# Mutating a nanobody against a DUF4258 domain-containing protein

The target is a DUF4258 domain-containing protein from a Candidatus Melainabacteria bacterium.

Target sequence: MDFSSIDFRLHAVQRMYERGITTVDVKEVMKNGKIIEQYLDDKPFPSYLISGFINEKSLHIVVAIDNKTKKAIIITVYEPDPKLWQAGFEKRR

Starting nanobody, numbered sequentially along the chain: QVQLQESGGGLVQAGGSLRLSCKASGITLSDYNSTWYRQAPGKERELVALILDGILTNTVDSVKGRFTISRDNVQNTVYLEMNNLKPEDTAVYYCNARDISTLEDYWGQGTQVTVSS

Computed backbone of the complex, before any changes:
């Protein structure tokens, strides 16, 4: 992924507010996390699922990339459910 | 004792402006995320605006471009600047502060905003 700025959609900000996830947390996962799924047909821009850890907590970020402006748009952020994800939170059960 | 005190509400004609304030005591707002909610008669309380980390702001679509949330750390106060007010903005407006780390939150008592046509 190639981006130079990060914007947040309302849903992502609301989730961050609800769960105490900071902008620092999101930026850390965007920098050091792993793309585990790609949704290249998403409109208006392709989107990606990124998995990473903040200390001991697992965090998933759904992000769209505007490749022309190099803007990353954070669509949502969540702590993945271990009932739906295998250990390590990179593969679905 | 933690207290959030809203002020700045009142009666205004459609197209007018108001600035709401939420002054905190007993906490330091820089350790908190803040939101404004509103509740119209017969409706559930609904989100209006959020400010995270004192700088990341967002508003719901119905007030986008008309309302702005901000925070003044010196005054320990969160603001809601409301422009181009419409009758459908009539509600009691509440501020909320939520501790970033513990998620414990506090509510103000509310301030009435009434927009006449």

All structures and mutation effects described here are computed predictions, not measurements.

## Design 1

What happens when binder Arg98, in CDR3, is mutated to Gly?

Prediction: The mutant is a far poorer predicted binder. Arg98 lies against target Tyr17, and with Gly the nanobody has no reliable placement on the target. Losing the side chain probably uncovers the aromatic ring, and may also loosen the loop.

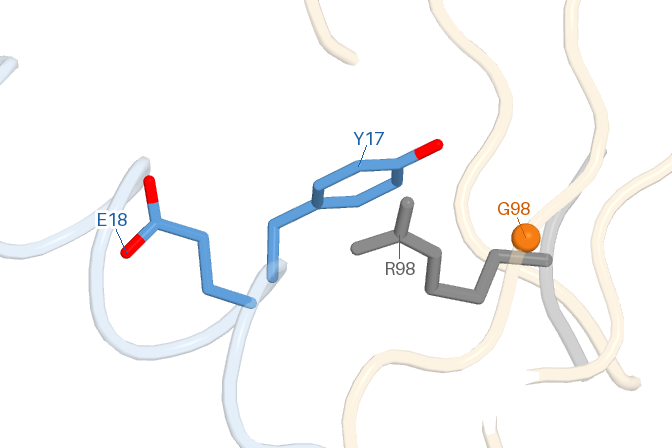
Arg98 to Gly, laid onto the earlier design's pose, with the old side chain gray, the new residue orange, and target Tyr17 and Glu18 blue. These views use one predicted model apiece and draw its polar contacts as dashes; the discussion ignores those that don't recur across predictions.

## Design 2

How does binder Arg98 to Leu compare with the starting design?

Prediction: It scores far below the start. Leu offers a hydrophobic surface, yet no dependable binding arrangement emerges. Since neither Gly nor Leu can stand in, the contact with target Tyr17 may need the reach of Arg or its positive charge, which suits aromatic rings.

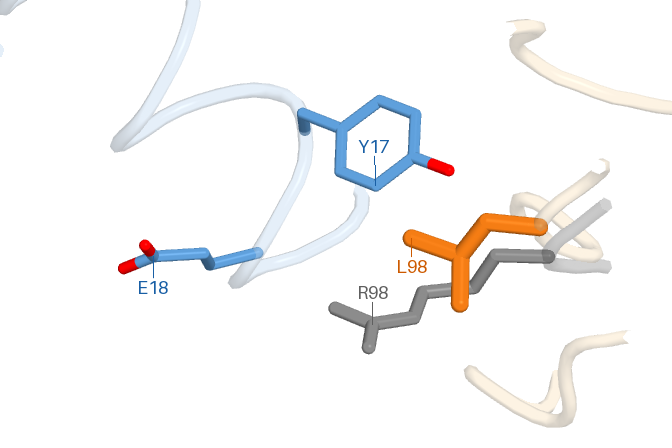
Arg98 to Leu, with target Tyr17 and Glu18.

## Design 3

What is the effect of binder Thr59 to Trp, in CDR2?

Prediction: Predicted binding is reduced. Thr59 only grazes target Leu10, but with Trp the modelled complex becomes uncertain. So faint a contact does not explain the loss, though the large ring might disturb neighboring binder residues.

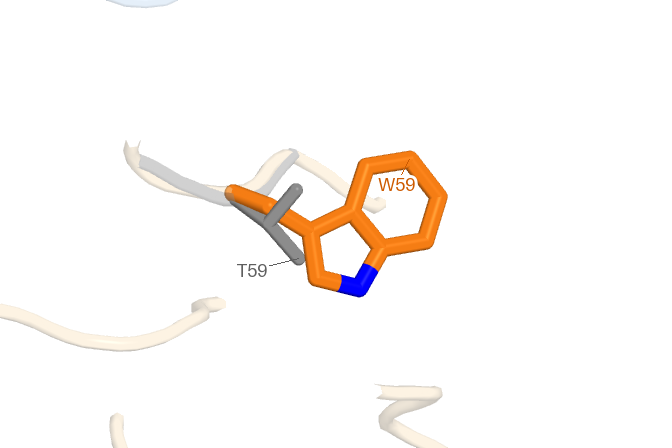
Thr59 to Trp, with no target residue close enough to draw.

## Design 4

How does the interface respond to binder Ser34 to Gln, in CDR1?

Prediction: The modelled interface improves, and this becomes the working design. Ser and Gln both just brush target Tyr17, so direct contacts do not account for the gain. An indirect effect is possible, since the flanking binder residues, Asn33 and Thr35, both rest against that tyrosine.

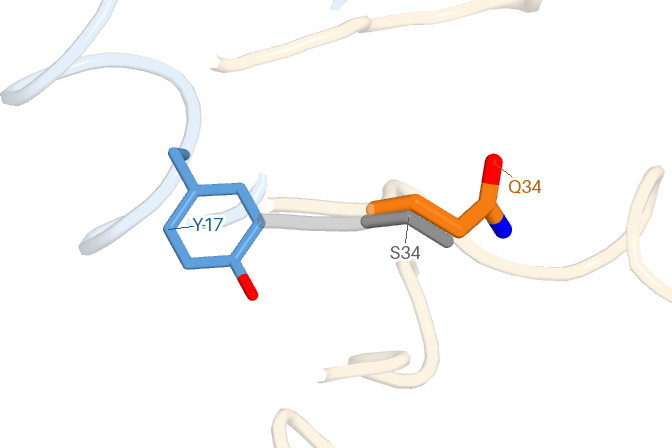
Ser34 to Gln, with target Tyr17.

## Design 5

What follows from binder Ile100 to Pro, in CDR3?

Prediction: The mutation is computed to be unfavorable. Ile100 lightly touches target Gly20 and Thr22, whereas Pro settles against Gly20 alone. Proline restricts the backbone, which may cost the binder loop more than the closer contact returns.

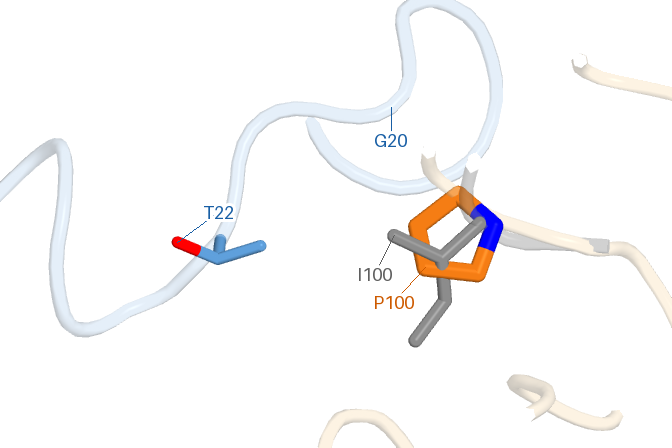
Ile100 to Pro, with target Gly20 and Thr22.

## Design 6

How does binder Leu103 to Gly, also in CDR3, fare?

Prediction: The modelled interface deteriorates sharply. In the working design, Leu103 leans on target Glu18 and Arg19, and with Gly the nanobody cannot be placed with confidence. Both target residues have nonpolar stretches beneath their charged tips, and Leu plausibly covers these as Gly cannot.

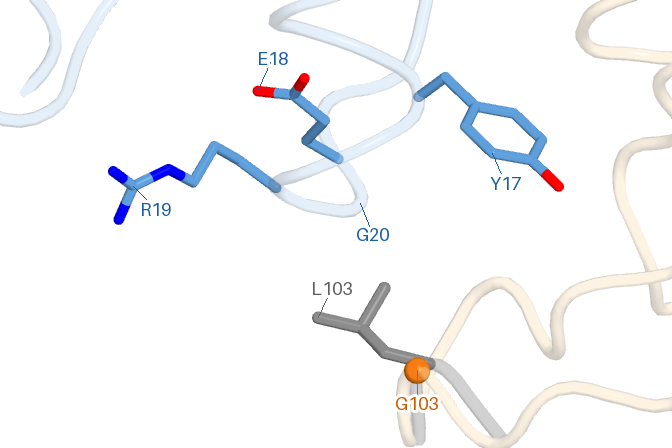
Leu103 to Gly, with target Tyr17, Glu18, Arg19 and Gly20.

## Design 7

What does binder Asn58 to Glu, in CDR2, do?

Prediction: Predicted binding is essentially unchanged, and the working design keeps Asn. Glu preserves the packing against target Leu10 and Val13 but loses the hydrogen bond to the backbone of target Phe8. This suggests that the bond contributes little.

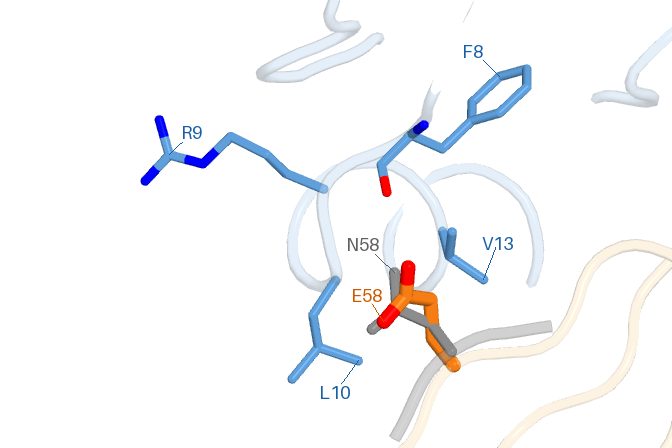
Asn58 to Glu, with target Phe8, Arg9, Leu10 and Val13.

## Design 8

What results from binder Asn33 to Ile, in CDR1?

Prediction: This design scores far below the working design. Asn33 sits against target Tyr17, and with Ile no trustworthy model of the complex emerges. Although hydrophobic side chains often suit aromatic rings, the branched shape of Ile may fit poorly here, or the polar amide may be needed.

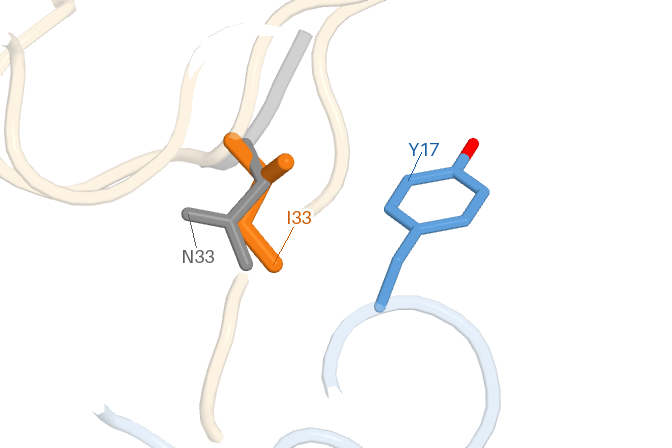
Asn33 to Ile, with target Tyr17.

## Design 9

How does binder Leu56 to Val, in CDR2, affect the complex?

Prediction: It scores about level with the working design and is not carried forward. Leu56 touches target Phe8, Val13, Met16 and Thr23, while the shorter Val reaches only Phe8 and Thr23. A smaller aliphatic side chain appears sufficient on this largely hydrophobic patch.

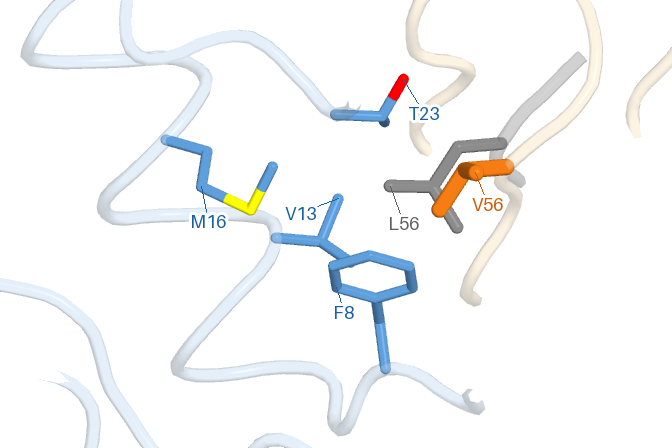
Leu56 to Val, with target Phe8, Val13, Met16 and Thr23.

## Design 10

What is the outcome of binder Asp53 to Val, in CDR2?

Prediction: Predicted binding is greatly reduced. Asp53 rests against target Thr23 and hydrogen bonds to both its backbone and its side chain. The Val side chain can form neither bond, and the nanobody's position becomes uncertain, suggesting that these polar contacts anchor the loop.

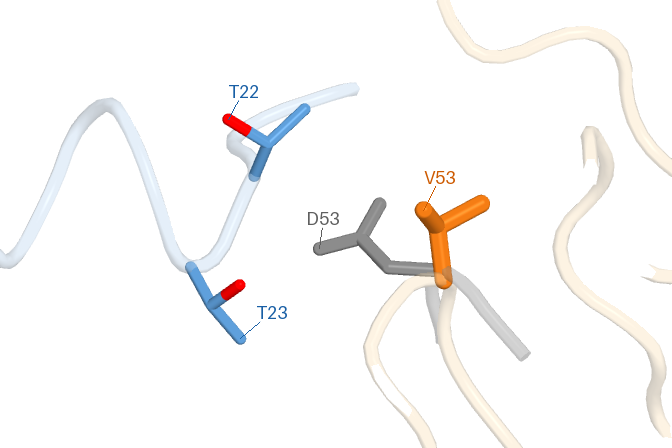
Asp53 to Val, with target Thr22 and Thr23.

## Design 11

Where does binder Leu56 to Tyr stand against the working design?

Prediction: It is computed to be strongly unfavorable. Tyr keeps contact with target Phe8 and Thr23 and adds a hydrogen bond to target Lys27, but gives up Val13 and Met16.

Its neighbors change too. Binder Leu52 trades target Tyr17 for Thr23, binder Asp53 loses its bond to the Thr23 backbone, and binder Asn58 parts from target Val13. The bulky ring seems to displace CDR2, at a cost the new hydrogen bond does not repay.

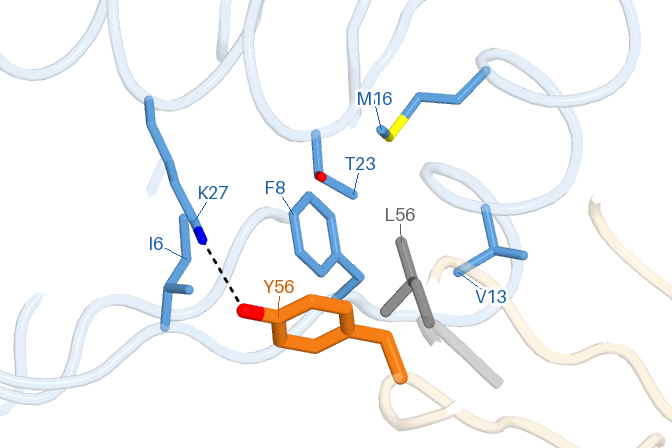
Leu56 to Tyr, with target Ile6, Phe8, Val13, Met16, Thr23 and Lys27.

## Design 12

What comes of binder Leu52 to Val, in CDR2?

Prediction: Predicted binding stays about the same, and Leu is retained. Leu52 spans Val13, Met16 and Tyr17 on a target helix, whereas Val meets only Tyr17. The extra reach of Leu apparently adds little.

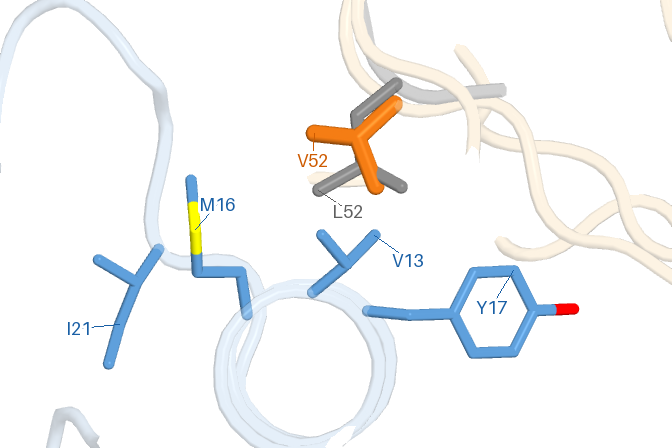
Leu52 to Val, with target Val13, Met16, Tyr17 and Ile21.

## Design 13

How does the design fare with binder Asn58 to Ser?

Prediction: It is a better predicted binder, and Ser58 joins Gln34 in the working design. Like Glu, Ser stays against target Leu10 and Val13 without the hydrogen bond to the Phe8 backbone. The contacts therefore do not explain why only Ser helps, although its small size may let it sit more comfortably.

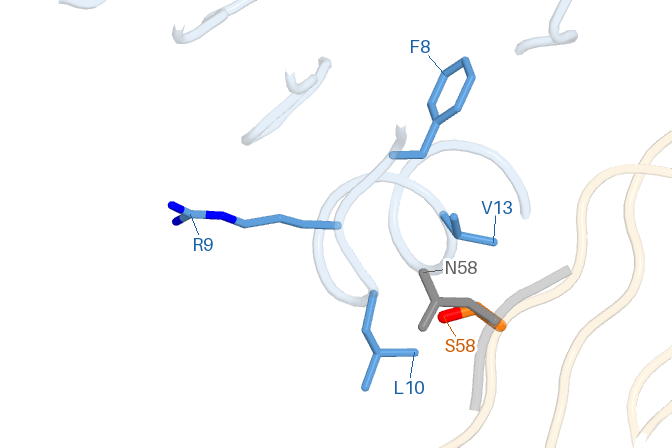
Asn58 to Ser, with target Phe8, Arg9, Leu10 and Val13.

## Design 14

What happens with binder Leu52 to Phe?

Prediction: The modelled interface deteriorates severely. Leu fits against target Val13, Met16 and Tyr17, but Phe yields no reliable docking. Because the smaller Val is tolerated, the likely problem is a lack of room for a rigid ring against the helix.

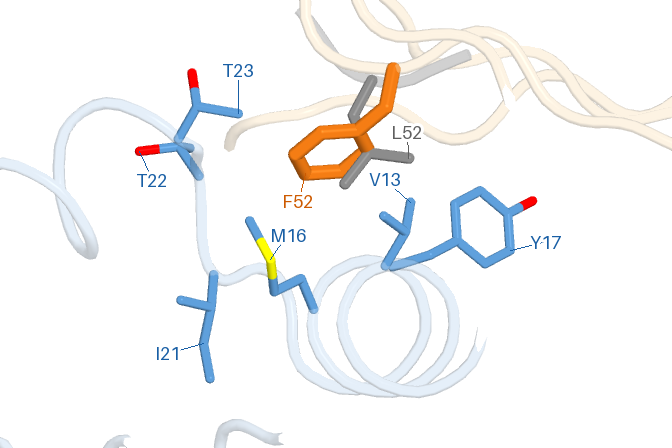
Leu52 to Phe, with target residues including Val13, Met16 and Tyr17.

## Design 15

What is the effect of binder Ile100 to Tyr?

Prediction: The mutant scores below the working design. Tyr presses against target Thr22, where Ile only skims Gly20 and Thr22. As with Pro, closer contact with this target loop brings no benefit, and the contacts leave the preference for Ile unexplained.

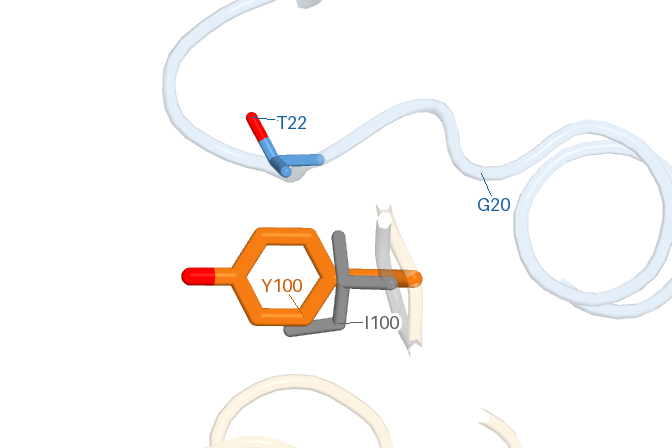
Ile100 to Tyr, with target Gly20 and Thr22.

## Design 16

How does the interface respond to binder Asp53 to Glu?

Prediction: Predicted binding is improved, and Glu53 enters the working design. Glu keeps the hydrogen bonds that Asp makes to the backbone and side chain of target Thr23, and adds packing against Thr22 and Thr23. Its extra methylene probably lets it lie along the target while retaining the carboxylate that Val lacks.

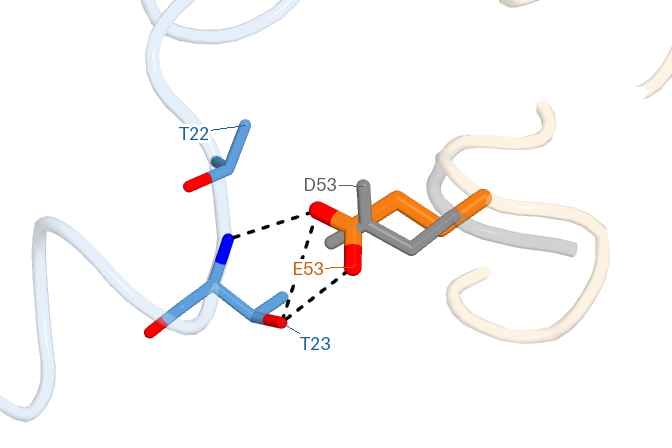
Asp53 to Glu, with target Thr22 and Thr23.

## Design 17

What follows from binder Asn33 to Asp?

Prediction: This is a much poorer predicted binder. Asp still lies against target Tyr17, and binder Ile100 even gains contact with target Gly20, so the contacts do not explain the drop. A negative charge may be costly beside the ring. Together with the Ile result, this points to a preference for a neutral, polar side chain.

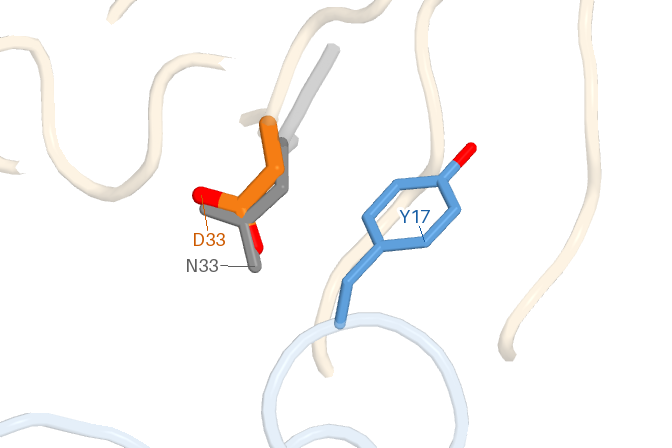
Asn33 to Asp, with target Tyr17.

## Design 18

What does binder Thr59 to Ile do?

Prediction: The mutation is computed to be unfavorable. Thr59 has a glancing contact with target Leu10, and Ile makes no consistent contact with the target. With Trp also unfavorable, a small polar residue may matter here for the nanobody's own structure, though the contacts cannot show this.

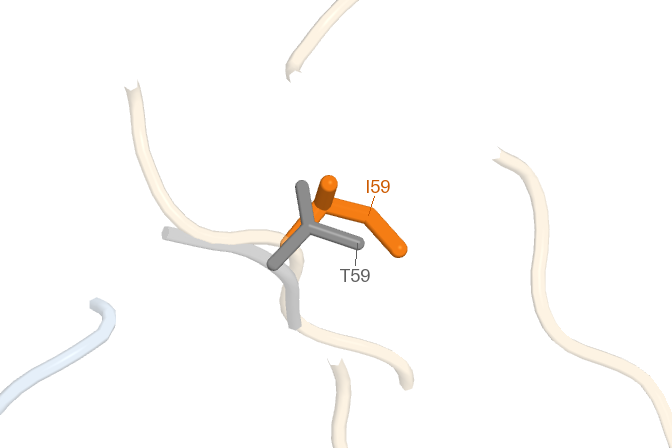
Thr59 to Ile, with no target residue close enough to draw.

## What the predictions favor

The best design overall combines Ser34 to Gln, Asp53 to Glu and Asn58 to Ser. It is a far better predicted binder than the start, and its interface is modelled with confidence.

Final sequence: QVQLQESGGGLVQAGGSLRLSCKASGITLSDYNQTWYRQAPGKERELVALILEGILTSTVDSVKGRFTISRDNVQNTVYLEMNNLKPEDTAVYYCNARDISTLEDYWGQGTQVTVSS

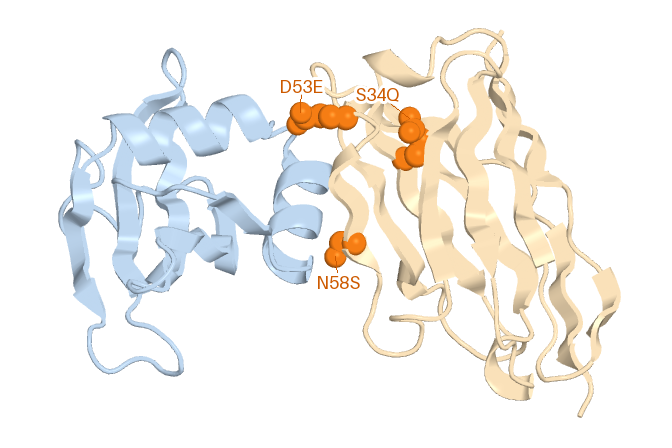
The final complex, with the target pale blue, the binder pale orange, and the side chains that differ from the start as orange spheres.

The predictions favor a binder that surrounds target Tyr17. Neutral Asn33 and long, positively charged Arg98 on the binder pack against it, and every replacement tried for them is strongly unfavorable. Binder Thr35 and Asn96 hydrogen bond to the same tyrosine and Leu50 rests against it, though these three are untested.

On the hydrophobic surface formed by target Phe8, Leu10, Val13 and Met16, the models favor modest side chains: Leu or Val at binder positions 52 and 56, and Ser at 58. Target Thr23 is best met by a hydrogen-bonding carboxylate at binder position 53, with Glu preferred to Asp. Binder Leu103 is worth keeping against target Arg19, and binder Gln34, Thr59 and Ile100 are favored despite little direct contact.

In the binder, the predictions argue against aromatic rings at 52 and 56, Val at 53, Ile or Asp at 33, Gly or Leu at 98, Gly at 103, larger hydrophobic residues at 59, and Pro or Tyr at 100.